# Minibinder design against a Rubinisphaera DUF7684 protein

The target was a DUF7684 domain-containing protein from Rubinisphaera, possibly a single domain of it, and the starting design was a helical binder of 70 residues.

Target sequence: MRRISNATDFELWLSQLDSPFKFSSPFSGHEFTVMIVAADANISHIDRNSLSKELVRQGCRYAVCTGYDCSKWDDSIDIAFLETDPEFSPRDERLVMTTWHENESLNDVALFFRNNTSFDSFRAQHFLALVLGGDETMCNAVHSALRSSFR

Starting binder: DEEEIRYRLLVFKIERLIEAIFSIYGPGPEEIIDEILELVERFGIEELEELVEFLARKLFEISKEKERER

Here is the predicted structure of the unmutated complex.
């Protein structure tokens, strides 16, 4: 996991993870926005659900999902948030917004991630891109899209 | 049980997608969200799935239009 921005008004980090995902937020307890790039077609629902719970627990407030099964990542993160309340109806203080982007270029998804992931109770300042599986070529493509969108 | 969880998830997604759309255009009245949610109470799973897909596509279209205006 590495920081790929030197701006003073935001942080941008990039990481690649393989199953089983061991996630630790780089933001020292600050809330964050995540872009999930699912580059492995064979991620199990158990591993997806486990990472989704960790993302919510560690302060994710907006998840932008793309790649393989991205609508299932969107579902899994929504469920992880809803399950924080035994009545399946948590208060909005820690609301997690999610979107999924099928058949969209990495550049378009990265622009959405940069510009459209704040809302009433959350201002996006800590940005994390997670590449799940994949290879160096995929990581370089994500890095390039982020540099273009966060310039 | 599974169907009940899916129903509640879809209603949650509809509310959040409407709020995300309002966040791009500026704050909308919460009363409109409540009125829409009251209307969708009469929807079955299939109608809710269609509405979620529609709202998600609108959110993407709106965000792209906003980027073109910059």
């Amino acid at each position: 996991m590495r920081r790929i921005s030197n701006a003073t008004d935001f942080e941008l980090w990039l990481s690649q993870l393989d199953s089983p995902f061991k996630f630790s937020s780089p933001f020292s307890g600050h809330e964050f926005t995540v872009m999930i790039v699912a580059a492995d077609a064979n991620i199990s629902h158990i591993d997806r659900n486990s990472l989704s719970k960790e993302l919510v627990r560690q302060g994710c407030r907006y998840a932008v999902c793309t790649g393989y099964d991205c609508s299932k990542w969107d579902d899994s993160i929504d469920i992880a948030f809803l399950e924080t309340d035994p009545e399946f109806s948590p208060r909005d203080e820690r609301l997690v917004m999610t979107t999924w982007h099928e058949n969209e270029s990495l550049n378009d998804v990265a622009l959405f991630f940069r510009n459209n992931t704040s809302f009433d109770s959350f201002r996006a300042q800590h940005f994390l891109a997670l590449v799940l599986g994949g290879d160096e070529t995929m990581c370089n493509a994500v890095h390039s899209a982020l540099r273009s969108s966060f310039r | 049980d599974e169907e009940e969880i899916r129903y509640r998830l879809l209603v949650f997604k509809i509310e959040r997608l409407i709020e995300a759309i309002f966040s791009i255009y500026g704050p909308g009245p919460e009363e409109i969200i409540d009125e829409i949610l009251e209307l969708v109470e009469r929807f079955g799973i299939e109608e809710l799935e269609e509405l979620v897909e529609f709202l998600a596509r609108k959110l993407f279209e709106i965000s792209k239009e906003k980027e073109r205006e910059r």

The binder sat on the target through its first and third helices. Helix 1 lay along a target helix bearing Asp74, Asp75, Asp78, Ile79, Phe81 and Leu82, and reached the loop around Phe88. Helix 3 crossed the strand residues Trp100 and His101 and continued toward Glu104, Phe112 and Asn115.

All structures and binding effects described here were predicted from computer models, and none was measured. Each candidate was built on, and compared with, the baseline, meaning the leading design at that point.

## The aspartate cluster and the His101 region

K13E changed binder Lys13, which formed salt bridges with the target's Asp74, Asp75 and Asp78. Predicted affinity decreased sharply, and the candidate could not be placed reliably on the target. A carboxylate facing clustered aspartates probably turned attraction into repulsion.

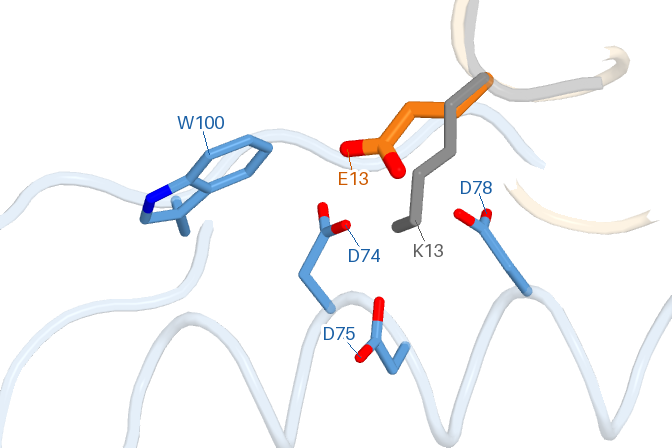
K13E overlaid on the baseline pose, with the old side chain in gray, the new one in orange and target Asp74, Asp75, Asp78 and Trp100 in blue. Here and below, any dashes link polar atoms that lie close in one sampled model; the discussion ignores those that don't recur across predictions.

F60M replaced a helix 3 phenylalanine that rested against target His101. The calculation showed no clear preference, and Phe60 stayed. Methionine touched both His101 and Glu104, while binder Lys64 gained a salt bridge to Asp108. An aromatic ring did not appear essential here.

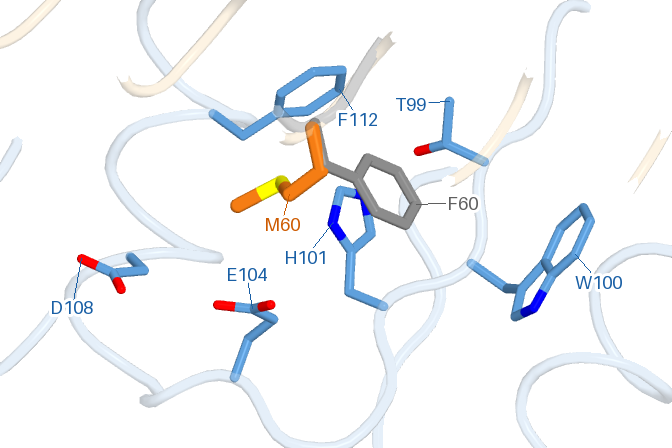
F60M beside target His101, Glu104 and Phe112.

## Helix 1 along the target helix and Phe88 loop

L9E+K13H altered Leu9, which lay against target Asp75, Asp78 and Ile79, along with the salt-bridging Lys13. The pair was computed to be strongly unfavorable, and no dependable binding mode emerged. Glutamate brought negative charge to an acidic surface, and histidine is shorter than lysine and mostly neutral. Either could have been responsible.

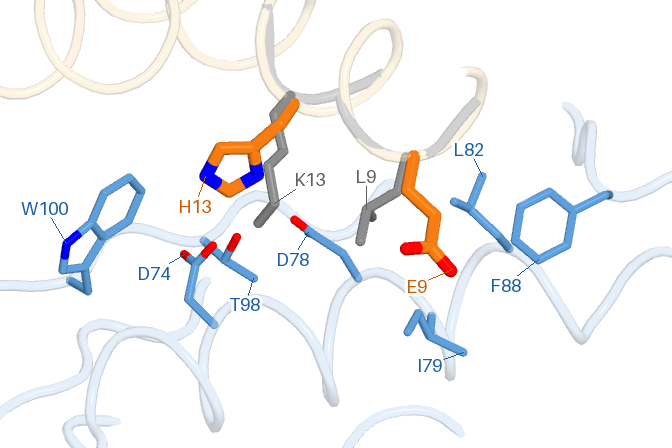
L9E+K13H overlaid on the baseline pose near target Asp74, Asp78, Ile79 and Leu82.

In I5D+R6M, the replaced residues were Ile5, in contact with target Phe88, and Arg6, paired with Asp75. The calculation heavily disfavored this candidate and left its placement uncertain. Losing a nonpolar partner for the ring and a positive partner for the aspartate could both have mattered, especially as the helix became more acidic.

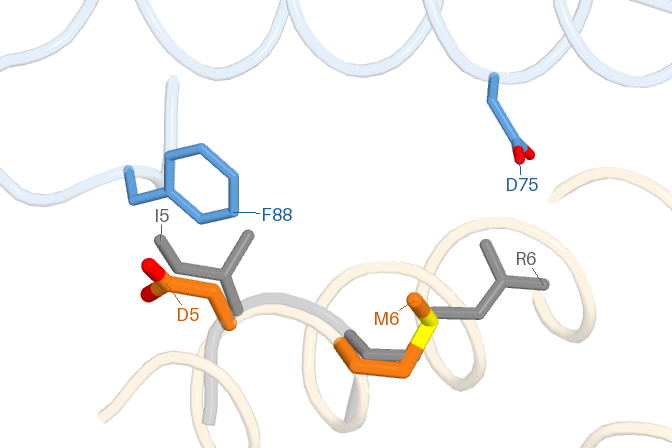
I5D+R6M overlaid on the baseline pose, with target Asp75 and Phe88.

R8K+S23T+S63V spanned both contact helices. Arg8 leaned on target Phe88 and hydrogen-bonded to the backbone of Glu87 and Phe88, Ser23 grazed Ser118 and Phe119, and Ser63 met Phe112. Predicted affinity decreased. Lys8 still touched Phe88 but lacked the backbone bonds, Thr23 made no lasting contact, and Val63 reached Phe112 and Asn116. Arginine's broad guanidinium group may grip the loop better than lysine's amine, though this replacement was not tested alone.

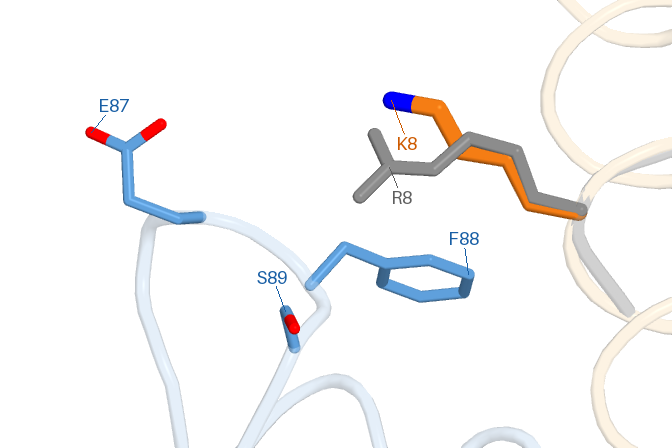
R8K next to target Glu87, Phe88 and Ser89.

## Helix 3 and the surface around Phe112

L59Y+K64R+E67S involved Leu59, which touched target Phe112, Lys64, which paired with Glu104, and Glu67, which hydrogen-bonded to Asn115. The combination was computed to be favorable and became the baseline.

Tyr59 lay across the target's Met97 and Thr99 and hydrogen-bonded to Tyr62. Arg64 kept the Glu104 salt bridge and added contact with Phe112, while Ser67 bonded to Asn116, as did the backbone of binder Ser63. Binder Ile24 and Val52 lost their contacts, and Glu19 came near the similarly charged target Asp92. Side chains combining a flat surface with polar groups plausibly suited this mixed patch, but no single replacement could be credited.

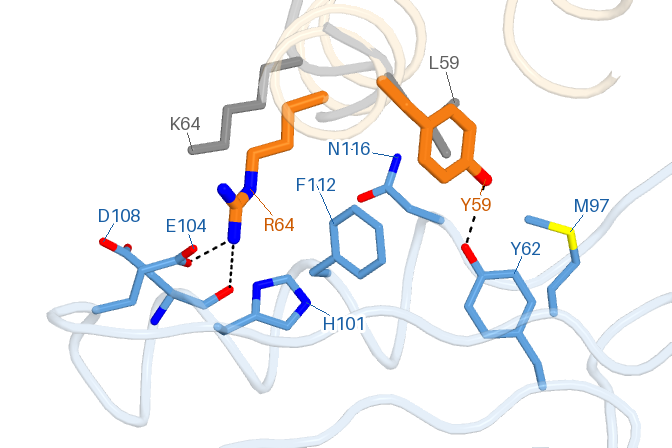
L59Y and K64R, with the previous binder overlaid on the new pose, among target Tyr62, Met97, Glu104 and Phe112.

## The strand from Met97 to His101 and its neighbors

R8M+R16P+R64K exchanged three binder arginines. Arg8 held the target's Phe88 loop, and Arg64 engaged Glu104 and Phe112. Arg16 now paired with Asp78, lay along Leu95 and Met97, and bonded to Thr98 and the Val96 backbone. A large decrease in predicted affinity followed, with no trustworthy model of the complex. Proline lacks the backbone NH needed within a helix and may have distorted helix 1, although the other replacements could have contributed.

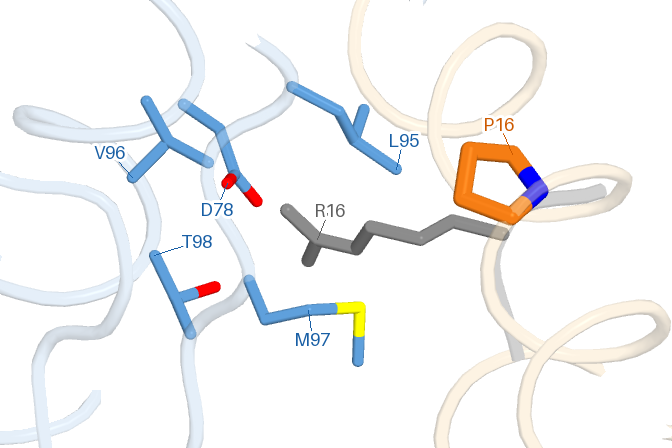
R16P overlaid on the baseline pose near target Asp78, Leu95, Met97 and Thr98.

A56N enlarged a helix 3 alanine that sat against target Trp100. The calculation favored it, and Asn56 was carried forward. The asparagine kept that contact and added a hydrogen bond to the Trp100 backbone, while binder Leu17 came to touch Met97 and Tyr59 lost its bond to Tyr62. Because this replacement stood alone, the gain belonged to it. A short amide side chain probably satisfied a backbone group that alanine could not.

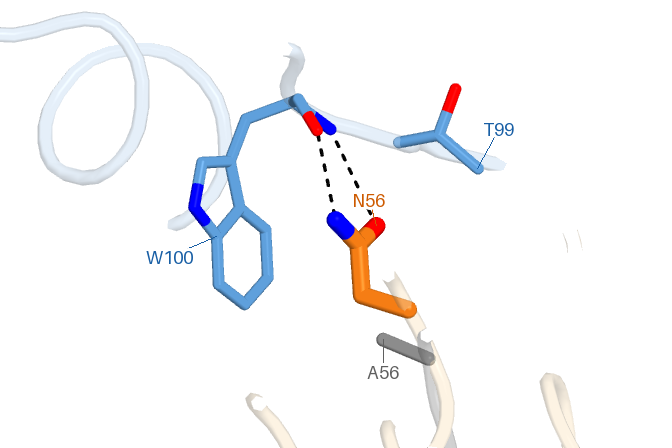
A56N beside target Thr99 and Trp100.

F12N+F60L removed two binder rings. Phe12 nestled among target Asp78, Phe81, Leu82 and Leu95, while Phe60 by then touched His101, Glu104, Asp108 and Phe112. This proved highly unfavorable in the calculation. Asn12 retained only Leu82, Leu60 met Thr99, His101 and Phe112, and binder Lys13 traded Asp75 for Thr98. Since methionine had been tolerated at position 60, the likelier cause was a small polar residue leaving the hydrophobic patch at position 12 uncovered.

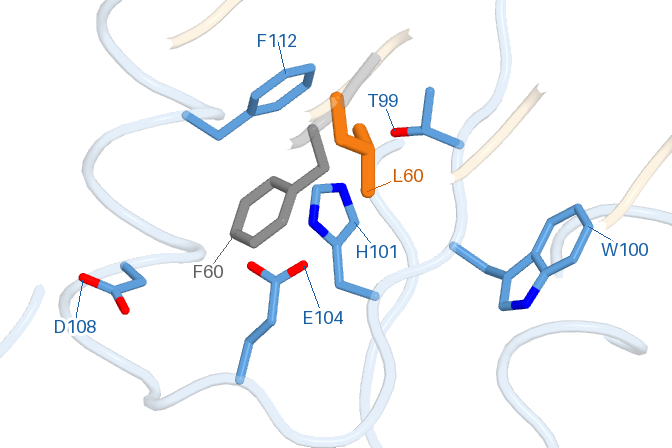
F60L among target Thr99, His101, Glu104 and Phe112.

L17S+S67E changed Leu17, in contact with target Met97, and Ser67, which only brushed Asn115 and Asn116 in this baseline. The candidate was disfavored by the calculation. Ser17 had no consistent target partner, Glu67 rested on Asn115, and binder Ser63 lost contact with Phe112. Serine may have weakened helix 1 or its nonpolar packing, but restoring Glu67 could also have undone part of the earlier gain.

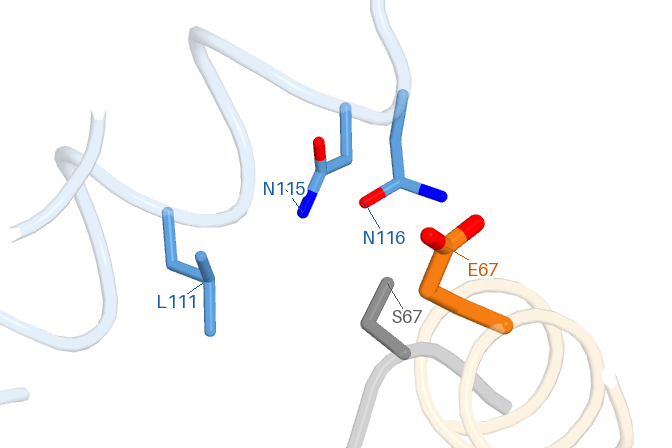
S67E near target Leu111, Asn115 and Asn116.

E41K+F60K placed lysines at Glu41, a helix 2 position without regular target contact, and at Phe60, beside target His101, Glu104, Asp108 and Phe112. Predicted affinity increased, and both replacements entered the baseline.

Lys60 ran its hydrocarbon portion along Thr99, His101 and Phe112, bonded to the Trp100 backbone and formed a salt bridge with Glu104. Binder Ala20 took over the Met97 contact from Leu17. Lysine thus seemed to supply the packing that methionine had offered, plus a useful charge. Lys41 remained off the interface, yet making the binder less negative could also have helped against this acidic surface, so the credit could not be divided.

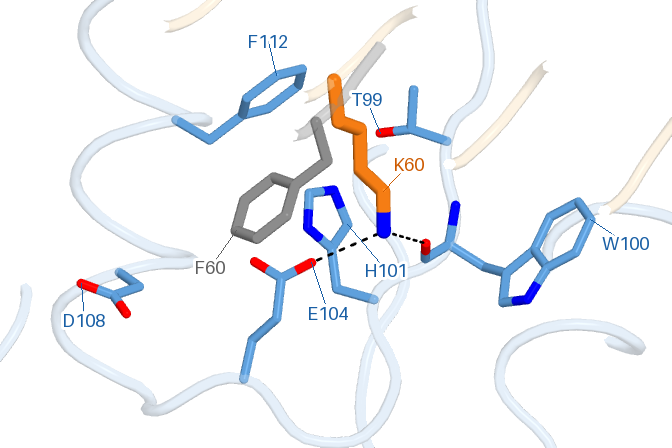
F60K with target Thr99, Trp100, His101, Glu104 and Phe112.

R8E+N56Y+R64I affected three polar binder residues. Arg8 bonded to target Ser89 and the Glu87 backbone, Asn56 to the Trp100 backbone, and Arg64 to Glu104 and the Asp108 backbone. Together the replacements were computed to be very unfavorable. Glu8 and Ile64 kept only their packing against Phe88 and Phe112, respectively. Tyr56 spread over Asp74 and Thr98 through Trp100, bonding to Asp74 and Thr98 but not to the Trp100 backbone. Its additional contacts apparently could not offset the lost polar interactions and positive charge.

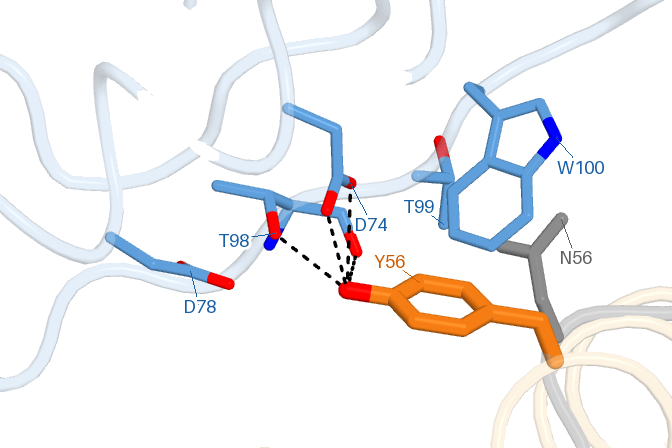
N56Y near target Asp74, Thr98, Thr99 and Trp100.

## The middle of helix 1 around Met97

R16M replaced the arginine that linked target Asp78 with Leu95 through Thr98. Predicted affinity was essentially unchanged, and the baseline stood. Met16 touched only Met97, and binder Tyr59 lost its bond to Tyr62, which the baseline had regained. The arginine's polar bonds may have barely repaid the cost of removing water from its charge. This tolerance also suggested that the earlier R16P combination had suffered from more than the loss of Arg16's contacts.

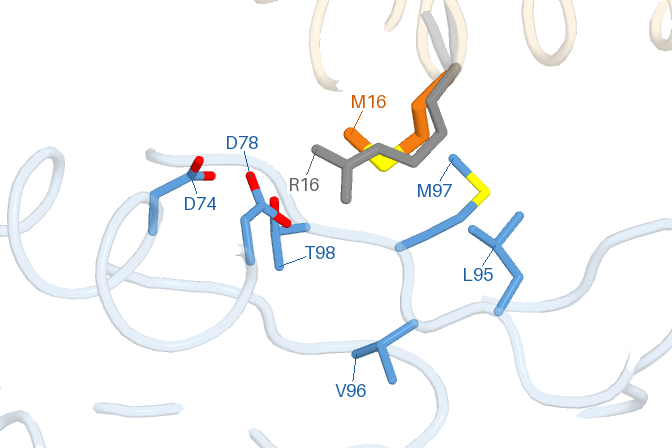
R16M with target Asp78, Leu95, Met97 and Thr98.

L17F put a ring at Leu17, which no longer touched the target consistently. The replacement was computed to be neutral and was not kept. Phe17 reached target Met97, but binder Arg8 lost its bond to Ser89 and Lys13 packed less against Asp78, so small gains and losses may have canceled.

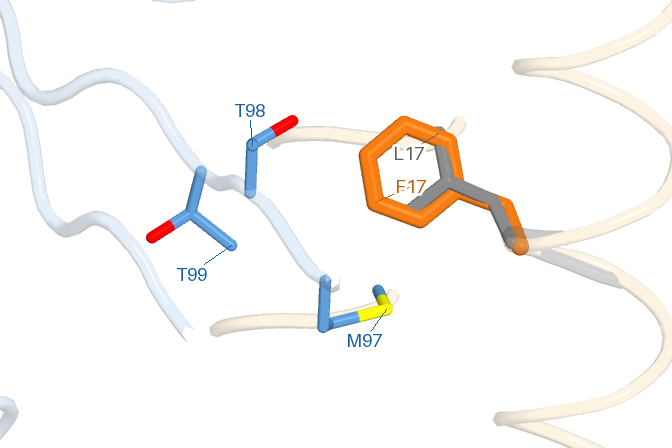
L17F beside target Met97, Thr98 and Thr99.

R16M+L17F combined these replacements, again removing Arg16's links to target Asp78 and the strand while enlarging the uninvolved Leu17. The calculation neither favored nor disfavored the pair, leaving the baseline intact. Met16 touched Met97, and Phe17 only skimmed Thr98 and Thr99. Extra hydrophobic surface here seemed to offer little.

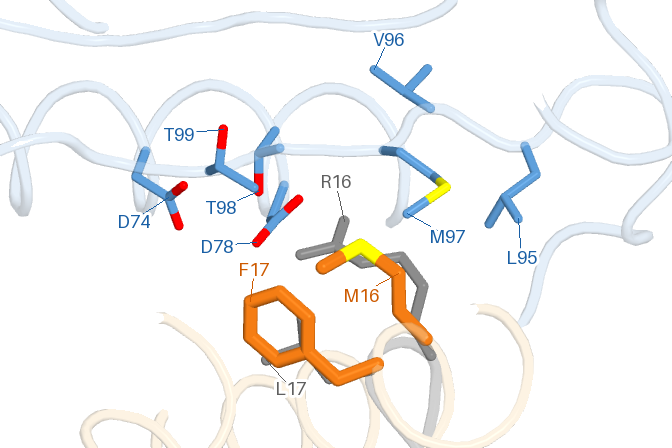
R16M+L17F near target Leu95, Met97, Thr98 and Thr99.

R16H shortened the same arginine, whose reach extended from target Asp78 to Thr98. Once more, predicted affinity held level and Arg16 was retained. His16 contacted only Leu95, supporting the inference that the salt bridge at this position was dispensable.

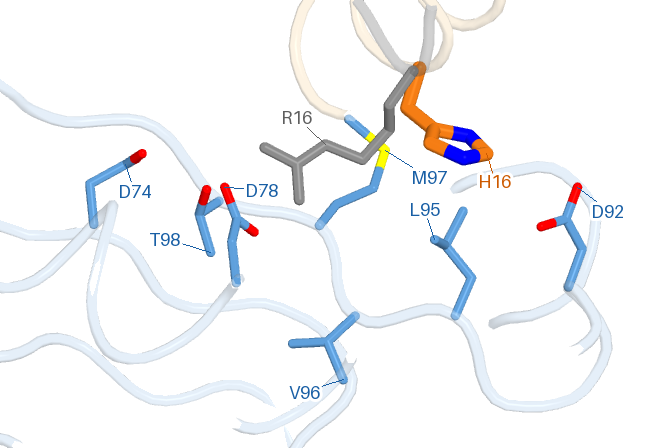
R16H among target Asp78, Asp92, Leu95 and Met97.

I18L swapped binder Ile18, which had no stable target partner, for its isomer. No appreciable change was computed, and the replacement was dropped. Leu18 also stayed clear of the target, consistent with a conservative change outside the interface.

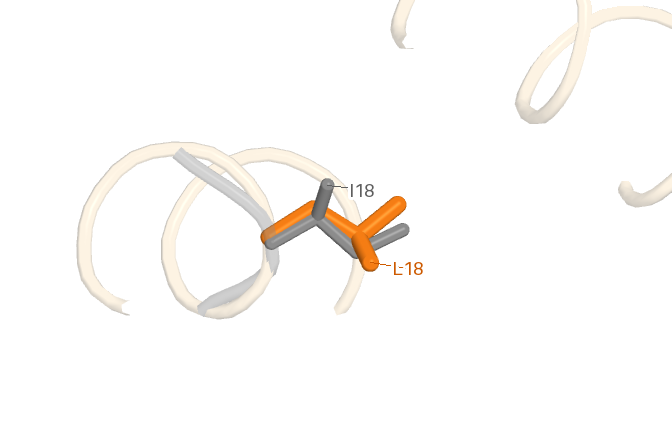
I18L, with no target residue close enough to be drawn.

## The aspartate cluster, Met97 and Asn116

K13H+A20P+S63Q changed Lys13 at the target's aspartate cluster, Ala20 against Met97, and Ser63, which hydrogen-bonded to Asn116. The calculation strongly disfavored the candidate and found no convincing placement. Losing the lysine's charge and putting proline into helix 1 were both plausible causes, while the effect of the larger Gln63 remained unresolved.

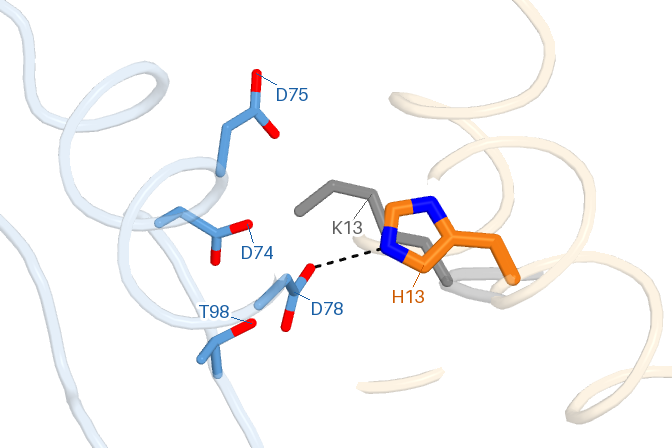
K13H overlaid on the baseline pose, facing target Asp74, Asp75 and Asp78.

## The resulting design

The best design overall carried E41K+A56N+L59Y+F60K+K64R+E67S. Its predicted affinity was far higher than that of the starting binder, and its interface was modeled with confidence. Helix 1 kept its original sequence.

Final binder: DEEEIRYRLLVFKIERLIEAIFSIYGPGPEEIIDEILELVKRFGIEELEELVEFLNRKYKEISREKSRER

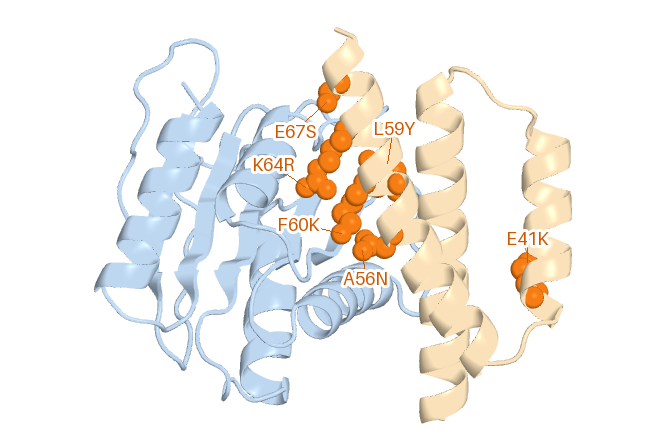
The final complex, with the target in pale blue, the binder in pale orange and side chains differing from the start as orange spheres.

## What the predictions favored

On helix 1, the predictions favored positive charge toward the target's Asp74, Asp75 and Asp78, most clearly at binder Lys13. Evidence from combined replacements also supported keeping Arg6 near Asp75, Arg8 at the Phe88 loop, nonpolar Ile5 and Leu9, and a large hydrophobic residue at position 12 against Phe81, Leu82 and Leu95. Position 16 accepted methionine or histidine, position 17 phenylalanine and position 18 leucine, without predicted gain.

On helix 3, the calculation favored side chains that could both pack and make polar bonds. Asn56, reaching the target's Trp100 backbone, had the most direct support. Tyr59 near Tyr62 and Met97, Lys60 and Arg64 between Glu104 and Phe112, and Ser67 beside Asn116 were favored as parts of combinations.

The clearest thing to avoid was negative charge facing the aspartate cluster. Candidates with acidic residues at positions 5, 8 or 9, proline within helix 1, or a small polar residue at position 12 were also strongly disfavored, though each carried other replacements.